# A minibinder against a Verrucomicrobiota four-helix bundle protein

The starting design was a helical minibinder of 64 residues that sat against a four-helix bundle protein from Verrucomicrobiota, mainly through its own third and fourth helices.

Target sequence: MTNDEIRKNDQAPMTKYPRSVSRDEPVDSEERFWDEGARKPGQELHEGERVYDLEERTARFGEAIIGFAKKIPQNPVNNRLIEQLIGAATSIGANYCEADDGVSRKDFKNKVGTCRKEARETKFFLRMVAASQESLKPEARKLWQEAKELHLIFCAIWRK

Starting binder sequence: MSKGKKTKKELKEIIKELAKEHPEAGKKYLKKLGNMTIENLIVLLVDFMKEIGISPEEFIREIS

Predicted complex (target, then binder):
Amino acid sequence: MTNDEIRKNDQAPMTKYPRSVSRDEPVDSEERFWDEGARKPGQELHEGERVYDLEERTARFGEAIIGFAKKIPQNPVNNRLIEQLIGAATSIGANYCEADDGVSRKDFKNKVGTCRKEARETKFFLRMVAASQESLKPEARKLWQEAKELHLIFCAIWRK
Amino acid sequence: MSKGKKTKKELKEIIKELAKEHPEAGKKYLKKLGNMTIENLIVLLVDFMKEIGISPEEFIREIS
């Protein structure tokens, strides 16, 4: 499967610049945090089969966060972070289940807005855990990438 | 809860156009277009864009 289609990427940024997600100017200071020290970034939670059902995907994310949280050494600093991380991450799926059961468009949109907020908070607390526990940073980065995608997805759903 | 039919149609058309530009990668996404909610079509589109190297953030902002 040589990716002839990928040749099209030759043209995609042919233009002007999308603000150049490359180079000297990092696109996002948050990404700079995750890139520091990384050698092989960007691996997804599951490289083989993707889950396209959003309810199932958010449930699996919560499960992955729970498994990750069990690896975090317990101490007064980390215990607070664990509470916040687990709460935010598992609330994504819980609120999406409630959005699916909502009786109105406003109710759906409110619950999706909460999903969006919780996904963003999950990103933040994953960064906090990685800052506290450097050895967990590679795994935290993978989870952060998934939380970032969920946040983007909920942003898109919320606007429409 | 109701979802606009035109929004679902628009998402499917975007996926089909990306698949025309990237036929090998697009085969599996075209197969998955069946009976999906708008939310799951968005999930599918984000995954497709990641696979072909397009930034989902900018693209989704454009179509929102």

Binder helix 3 lay across the target loop bearing Tyr52 and reached Ile153 and Ile157 on the target's C-terminal helix. Binder helix 4 met that same helix at Leu152 and Ala156. All structures and binding effects described here were computed, and none has been tested by experiment. Each trial made one mutation in the parent sequence, meaning the best design up to that point.

## Helix 3 and the binder's loops

Trial 1 introduced p.Asn40His in helix 3, where the asparagine touched target Tyr52 and Asp53 and hydrogen-bonded to the backbone of Leu54. The variant scored below the parent sequence and was dropped. It could not be placed reliably on the target, so it remained only a guess that the bulkier ring spoiled the hydrogen bond.

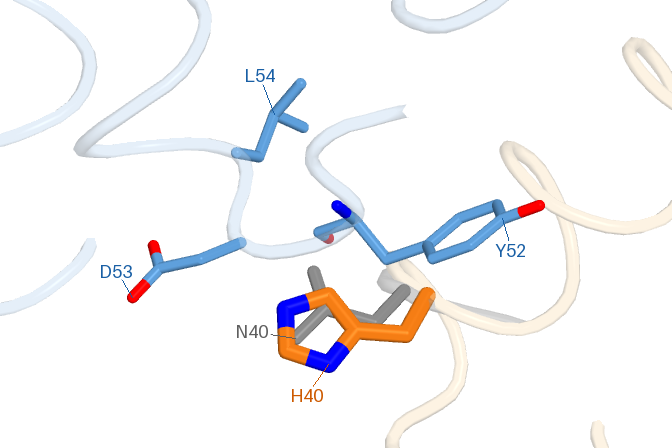
The p.Asn40His site, with the old side chain in gray, the new one in orange, and target Tyr52, Asp53 and Leu54 in blue. Each close-up shows one of several predicted models, with close polar atoms joined by dashes; the text goes by what most predictions agree on, which may be fewer bonds.

In trial 2, p.Ser2Glu changed an N-terminal loop residue that had no lasting contact with the target. The mutation was predicted to be neutral and was not kept. Glutamate likewise found no partner, although the binder shifted and its Val46 left target Ile153.

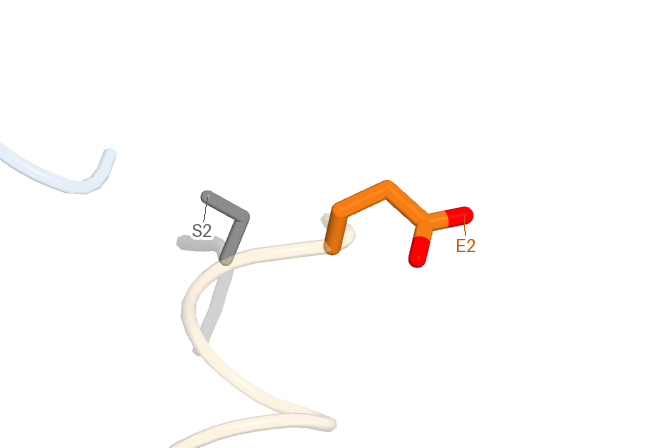
The p.Ser2Glu site, with the old binder superposed on the new pose and no target residue near enough to draw.

Trial 3 made p.Gly53Glu in the loop between helices 3 and 4, also without a regular target partner. Predicted affinity was essentially unchanged, and the parent sequence stood. The pose moved, but the glutamate stayed unengaged, which probably explained the indifference.

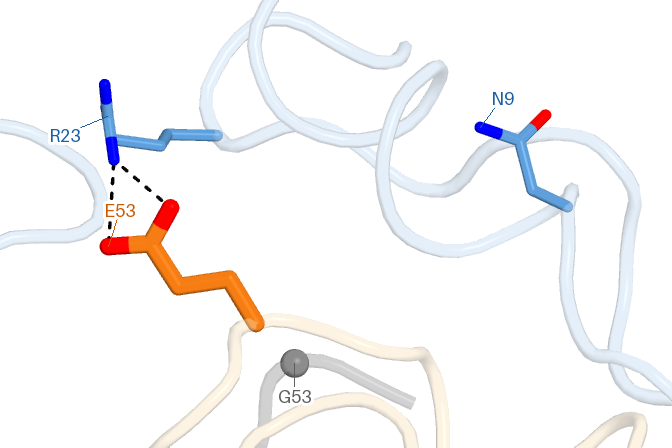
The p.Gly53Glu site, with target Asn9 and Arg23.

## Helix 4 against the target's C-terminal helix

Trial 4 tested p.Ile60Leu, at a residue that rested on target Leu152 and Ala156. This variant was predicted to bind better and became the parent sequence. Leu60 contacted Leu152 and Ile153, and the binder resettled: its Val46 reached target Glu149 and its Arg61 reached Leu152, while its Ile42 left Ala156 and Ile157. Leucine branches farther from the backbone than isoleucine and favors helices more, so it may have fitted this hydrophobic patch more easily.

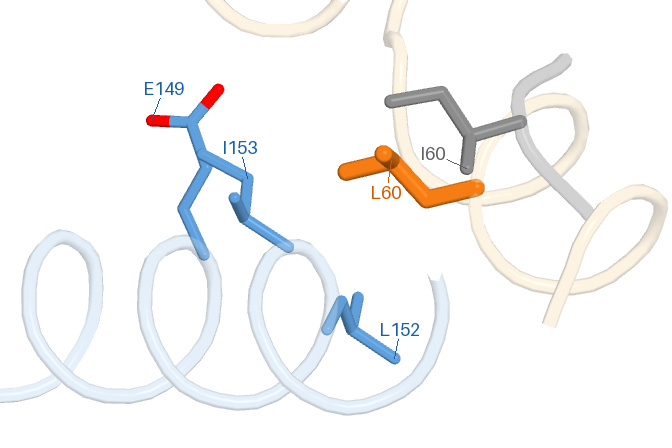
The p.Ile60Leu site, with target Glu149, Leu152 and Ile153 and the old binder overlaid on the new pose.

## The acidic residues of helix 3

Trial 5 reversed a charge with p.Asp47Lys. In the parent sequence, the aspartate lay against target Tyr52 and formed a salt bridge with Arg57. The variant scored about level and was set aside. Lysine kept only the Tyr52 contact, suggesting that the salt bridge contributed little overall.

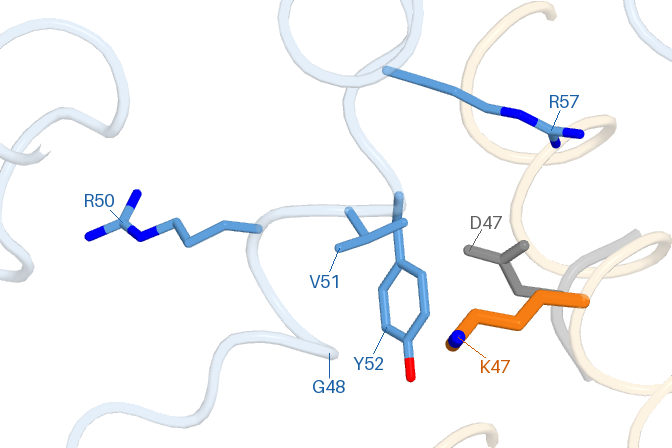
The p.Asp47Lys site, with target Arg50, Tyr52 and Arg57 among the residues drawn.

In trial 6, p.Glu51Asp shortened a side chain that only grazed target Arg50. Predicted binding hardly changed, so Glu51 stayed. In a shifted pose the aspartate formed a salt bridge with Arg50, but such pairs often gain little when water competes for both charges.

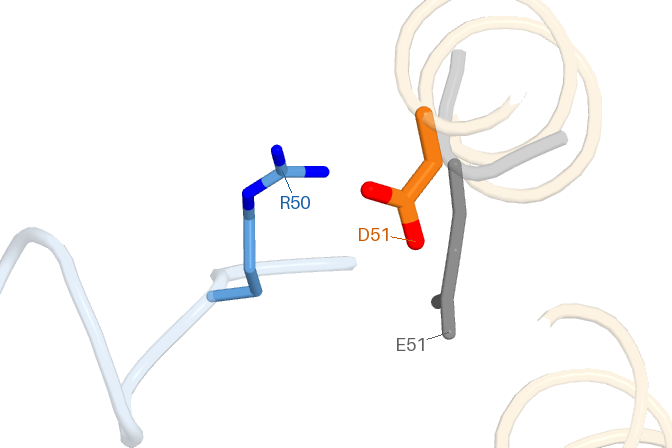
The p.Glu51Asp site, with target Arg50.

Trial 7 made the same shortening, p.Glu39Asp, where the glutamate leaned on target Phe108 and Ile157. It was predicted to be neutral and was not adopted. The binder shifted, and Asp39 kept Ile157, lost Phe108 and hydrogen-bonded to target Tyr96, perhaps an even exchange.

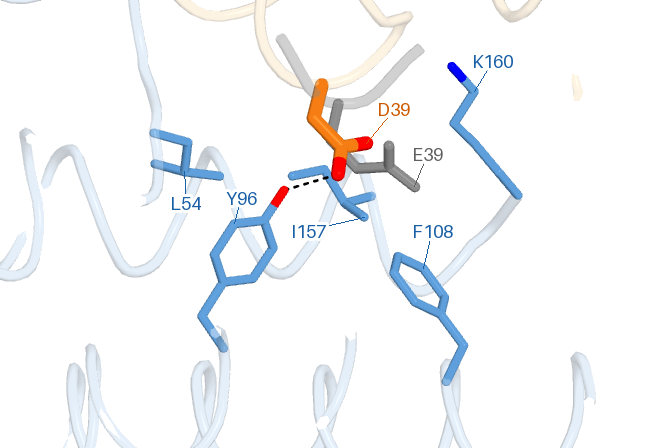
The p.Glu39Asp site, with target residues including Tyr96, Phe108 and Ile157.

Trial 8, p.Glu39Gln, removed the charge beside Phe108 and Ile157 while preserving side-chain length. Predicted affinity remained similar, and Glu39 was retained. Glutamine held both contacts and bonded to target Tyr96, but binder Tyr29 and Val43 slipped off target Tyr52. Apparently the negative charge at position 39 was dispensable.

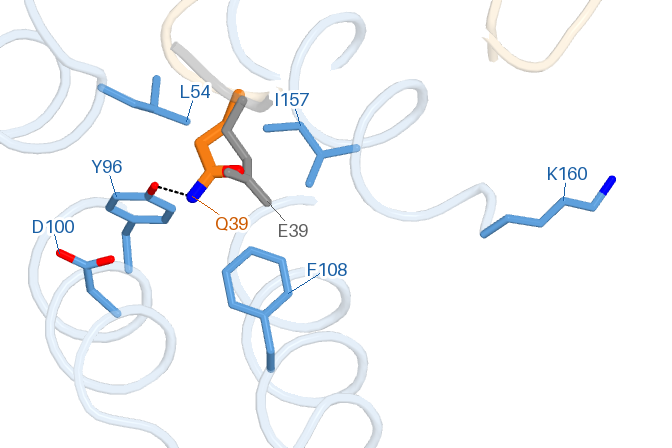
The p.Glu39Gln site, with target residues including Tyr96, Asp100, Phe108 and Ile157.

## Around the target's C-terminal end

Trial 9 placed p.Lys6Tyr in the binder's N-terminal loop, where lysine had no persistent target contact. The mutation was predicted to stabilize the complex and was carried forward. Tyr6 hydrogen-bonded to the backbone of target Ala156, lay against Lys160, and bonded to Lys160 through its own backbone. With a broad ring and a hydroxyl group, tyrosine probably anchored the loop at the end of the target helix.

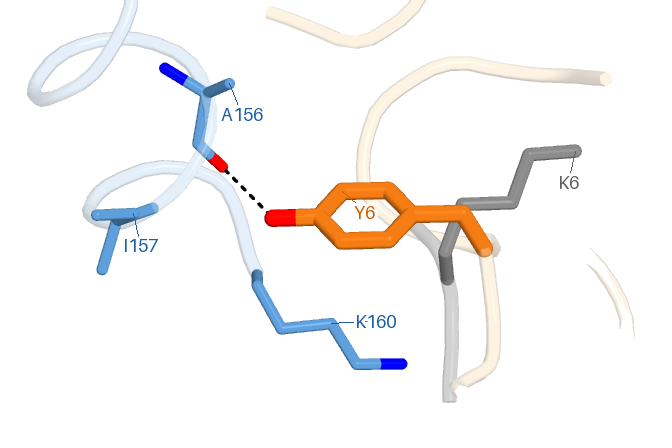
The p.Lys6Tyr site, with target Ala156, Ile157 and Lys160.

With Tyr6 present, trial 10 applied p.Leu60Ile to the leucine touching target Leu152 and Ile153. The variant scored far below the parent sequence, so Leu60 remained. Isoleucine returned to Leu152 and Ala156, and the accompanying shift cost binder Val46 its contact with Glu149 and Tyr6 its backbone bond to Lys160. Together with trial 4, this suggested that side-chain shape at position 60 set how the whole binder sat.

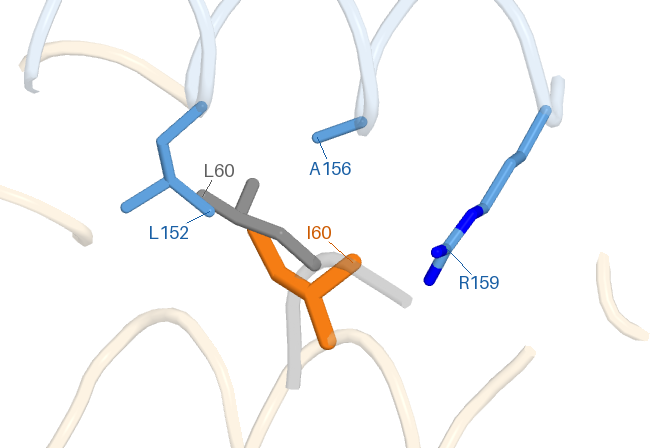
The p.Leu60Ile site, with target Leu152, Ala156 and Arg159 and the old binder superposed on the new pose.

## Helix 3 beside the target's Tyr52 loop

Trial 11 introduced p.Asp47Leu, where the aspartate now touched target Arg50 and Tyr52 and paired with Arg57. The change was predicted to be neutral and was not kept. Leucine, in a shifted pose, contacted only Tyr52, again implying that the salt bridge could be spared.

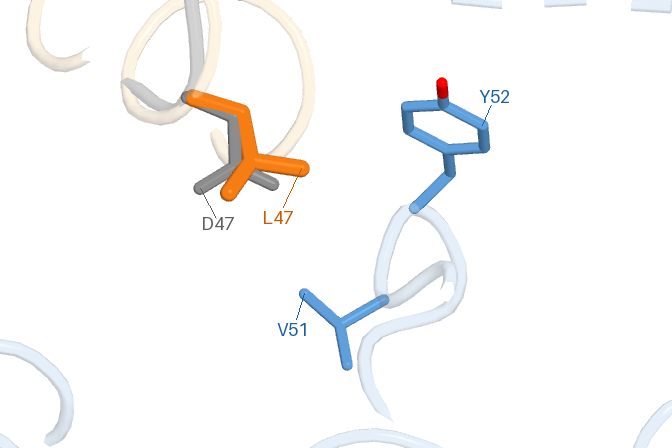
The p.Asp47Leu site, with target Val51 and Tyr52 and the old binder overlaid on the new pose.

In trial 12, p.Asn40Asp put a charge on the residue that hydrogen-bonded to the backbone of target Leu54. Predicted affinity was much lower, and Asn40 stayed. The hydrogen bond survived, but Asp40 pressed against target Asp53. Because asparagine and aspartate are nearly identical in shape, repulsion between the negative charges was the likely cause.

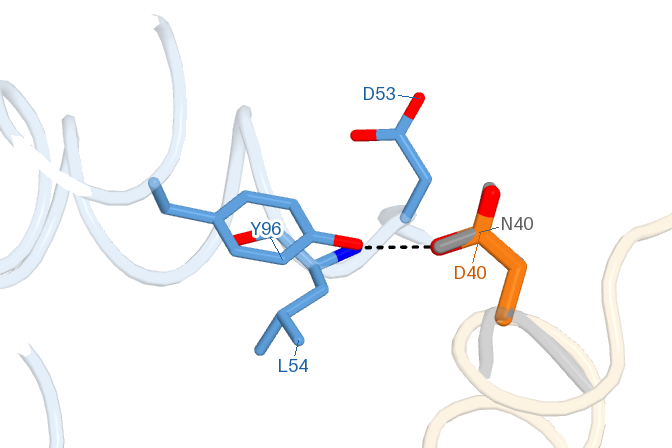
The p.Asn40Asp site, with target Asp53, Leu54 and Tyr96 and the old binder superposed on the new pose.

Trial 13 made p.Asp47Ala, trimming the side chain that met target Arg50, Tyr52 and Arg57 to a methyl group. It was predicted to be beneficial and entered the parent sequence. Alanine touched only Tyr52, as lysine and leucine had, so the contacts did not explain its advantage. Its small size and strong helix preference may have suited a spot where longer side chains added nothing.

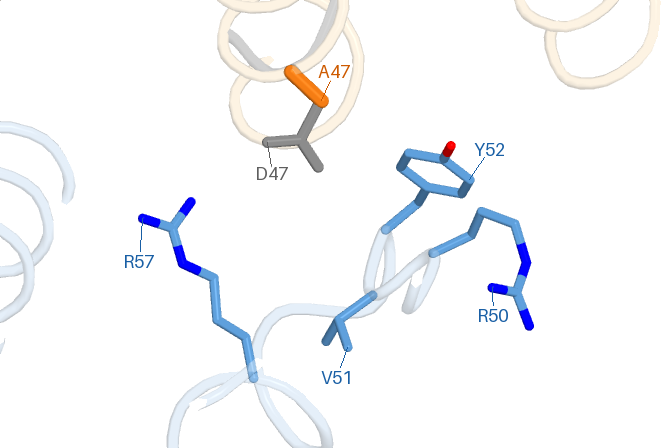
The p.Asp47Ala site, with target Arg50, Val51, Tyr52 and Arg57.

## Along the face of the target's C-terminal helix

Trial 14 changed the binder's C-terminal residue with p.Ser64Val. Serine touched target Cys155 and hydrogen-bonded to the backbone of Ala156. The mutation was predicted to destabilize the complex strongly and was discarded. Valine, which lacks a hydroxyl, lay against target Arg159 instead, and in the shifted pose binder Tyr6 also lost its bond to Ala156. Losing both bonds probably loosened this end of the interface.

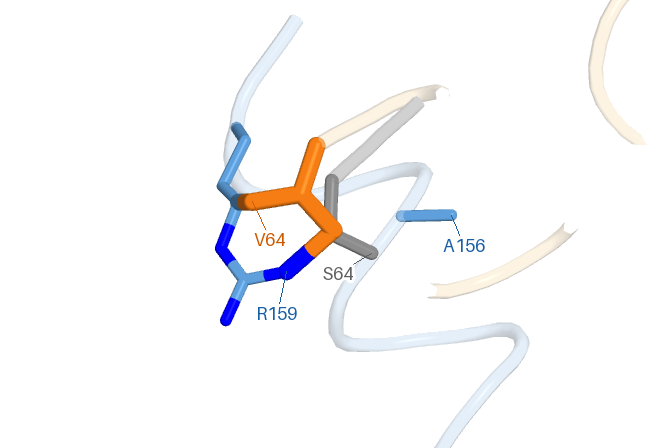
The p.Ser64Val site, with target Ala156 and Arg159 and the old binder overlaid on the new pose.

Trial 15 tested p.Arg61Pro in helix 4, where arginine rested on target Leu152 near the like-charged Lys148. The variant was predicted to bind far worse and was dropped. Proline made no lasting contact, the pose changed, and binder Leu60 left Leu152 while Tyr6 lost its bond to Ala156. Proline cannot donate a backbone hydrogen bond, so it likely distorted the helix.

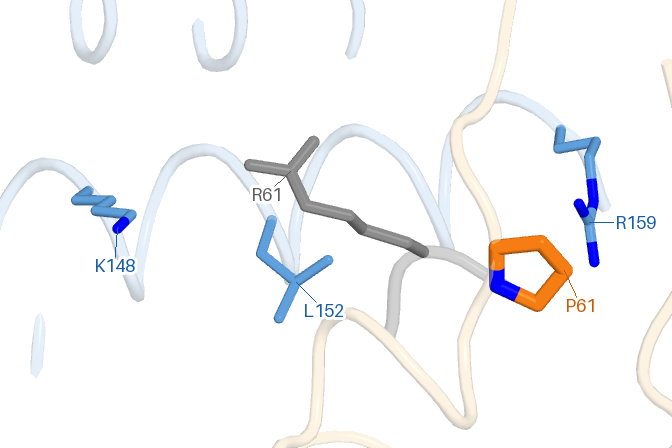
The p.Arg61Pro site, with target Lys148, Leu152 and Arg159.

In trial 16, p.Glu57Arg replaced a helix 4 glutamate that formed a salt bridge with target Lys148 and touched Leu152. It scored below the parent sequence, which was retained. After a shift, the arginine paired with target Glu31 and Glu44 and hydrogen-bonded to Gln145, but it also sat beside the positive Lys148, and binder Arg61 left Leu152. Repulsion and lost packing apparently outweighed the new polar contacts.

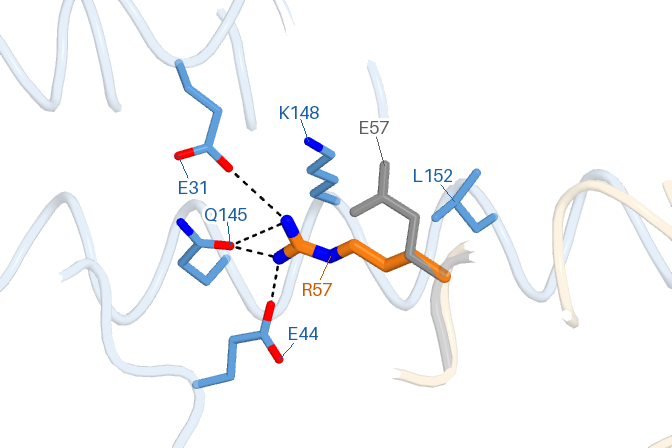
The p.Glu57Arg site, with target Glu31, Glu44, Gln145, Lys148 and Leu152 and the old binder superposed on the new pose.

Trial 17 introduced p.Ile42Tyr in helix 3, where isoleucine contacted target Ile153. Predicted affinity was far lower, and Ile42 was kept. The tyrosine lay on target Ala156 and Ile157, the binder moved, and its Tyr6 lost both the Ala156 bond and its packing against Lys160. The larger ring may have crowded the site that Tyr6 used.

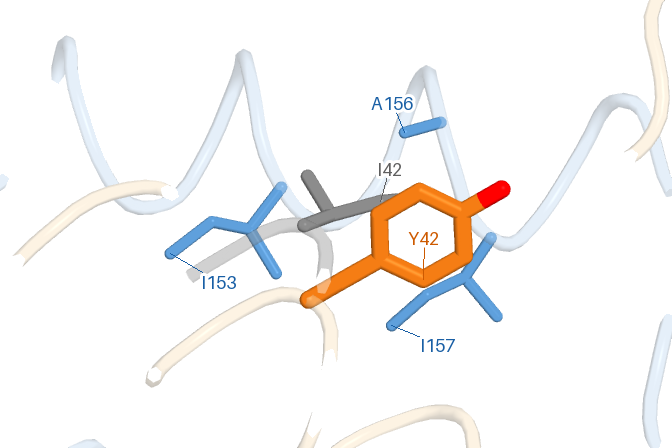
The p.Ile42Tyr site, with target Ile153, Ala156 and Ile157.

## The interface as a whole

The best design was the variant from trial 13, which combined p.Lys6Tyr, p.Asp47Ala and p.Ile60Leu. It scored far above the starting design, and its interface was modeled with confidence.

Best binder sequence: MSKGKYTKKELKEIIKELAKEHPEAGKKYLKKLGNMTIENLIVLLVAFMKEIGISPEEFLREIS

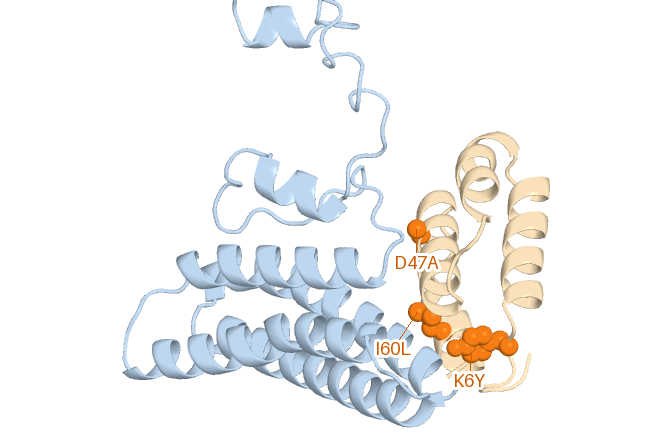
The whole final complex, with the target in pale blue, the binder in pale orange and the side chains that differ from the start as orange spheres.

The predictions favored well-fitted aliphatic side chains against target Leu152 and Ile153: leucine over isoleucine at binder position 60, and isoleucine over tyrosine at 42. Around that patch they favored hydrogen bonds to the target backbone, from binder Asn40 to Leu54 and from Tyr6 and Ser64 to Ala156. A small alanine was preferred at position 47 beside target Tyr52, and glutamate over arginine at 57 opposite target Lys148. Binder positions 2, 39, 51 and 53 tolerated the mutations tried, and an added salt bridge or hydrogen bond did not by itself raise predicted affinity. The models argued against aspartate or histidine at 40, proline within helix 4, and valine in place of the terminal serine.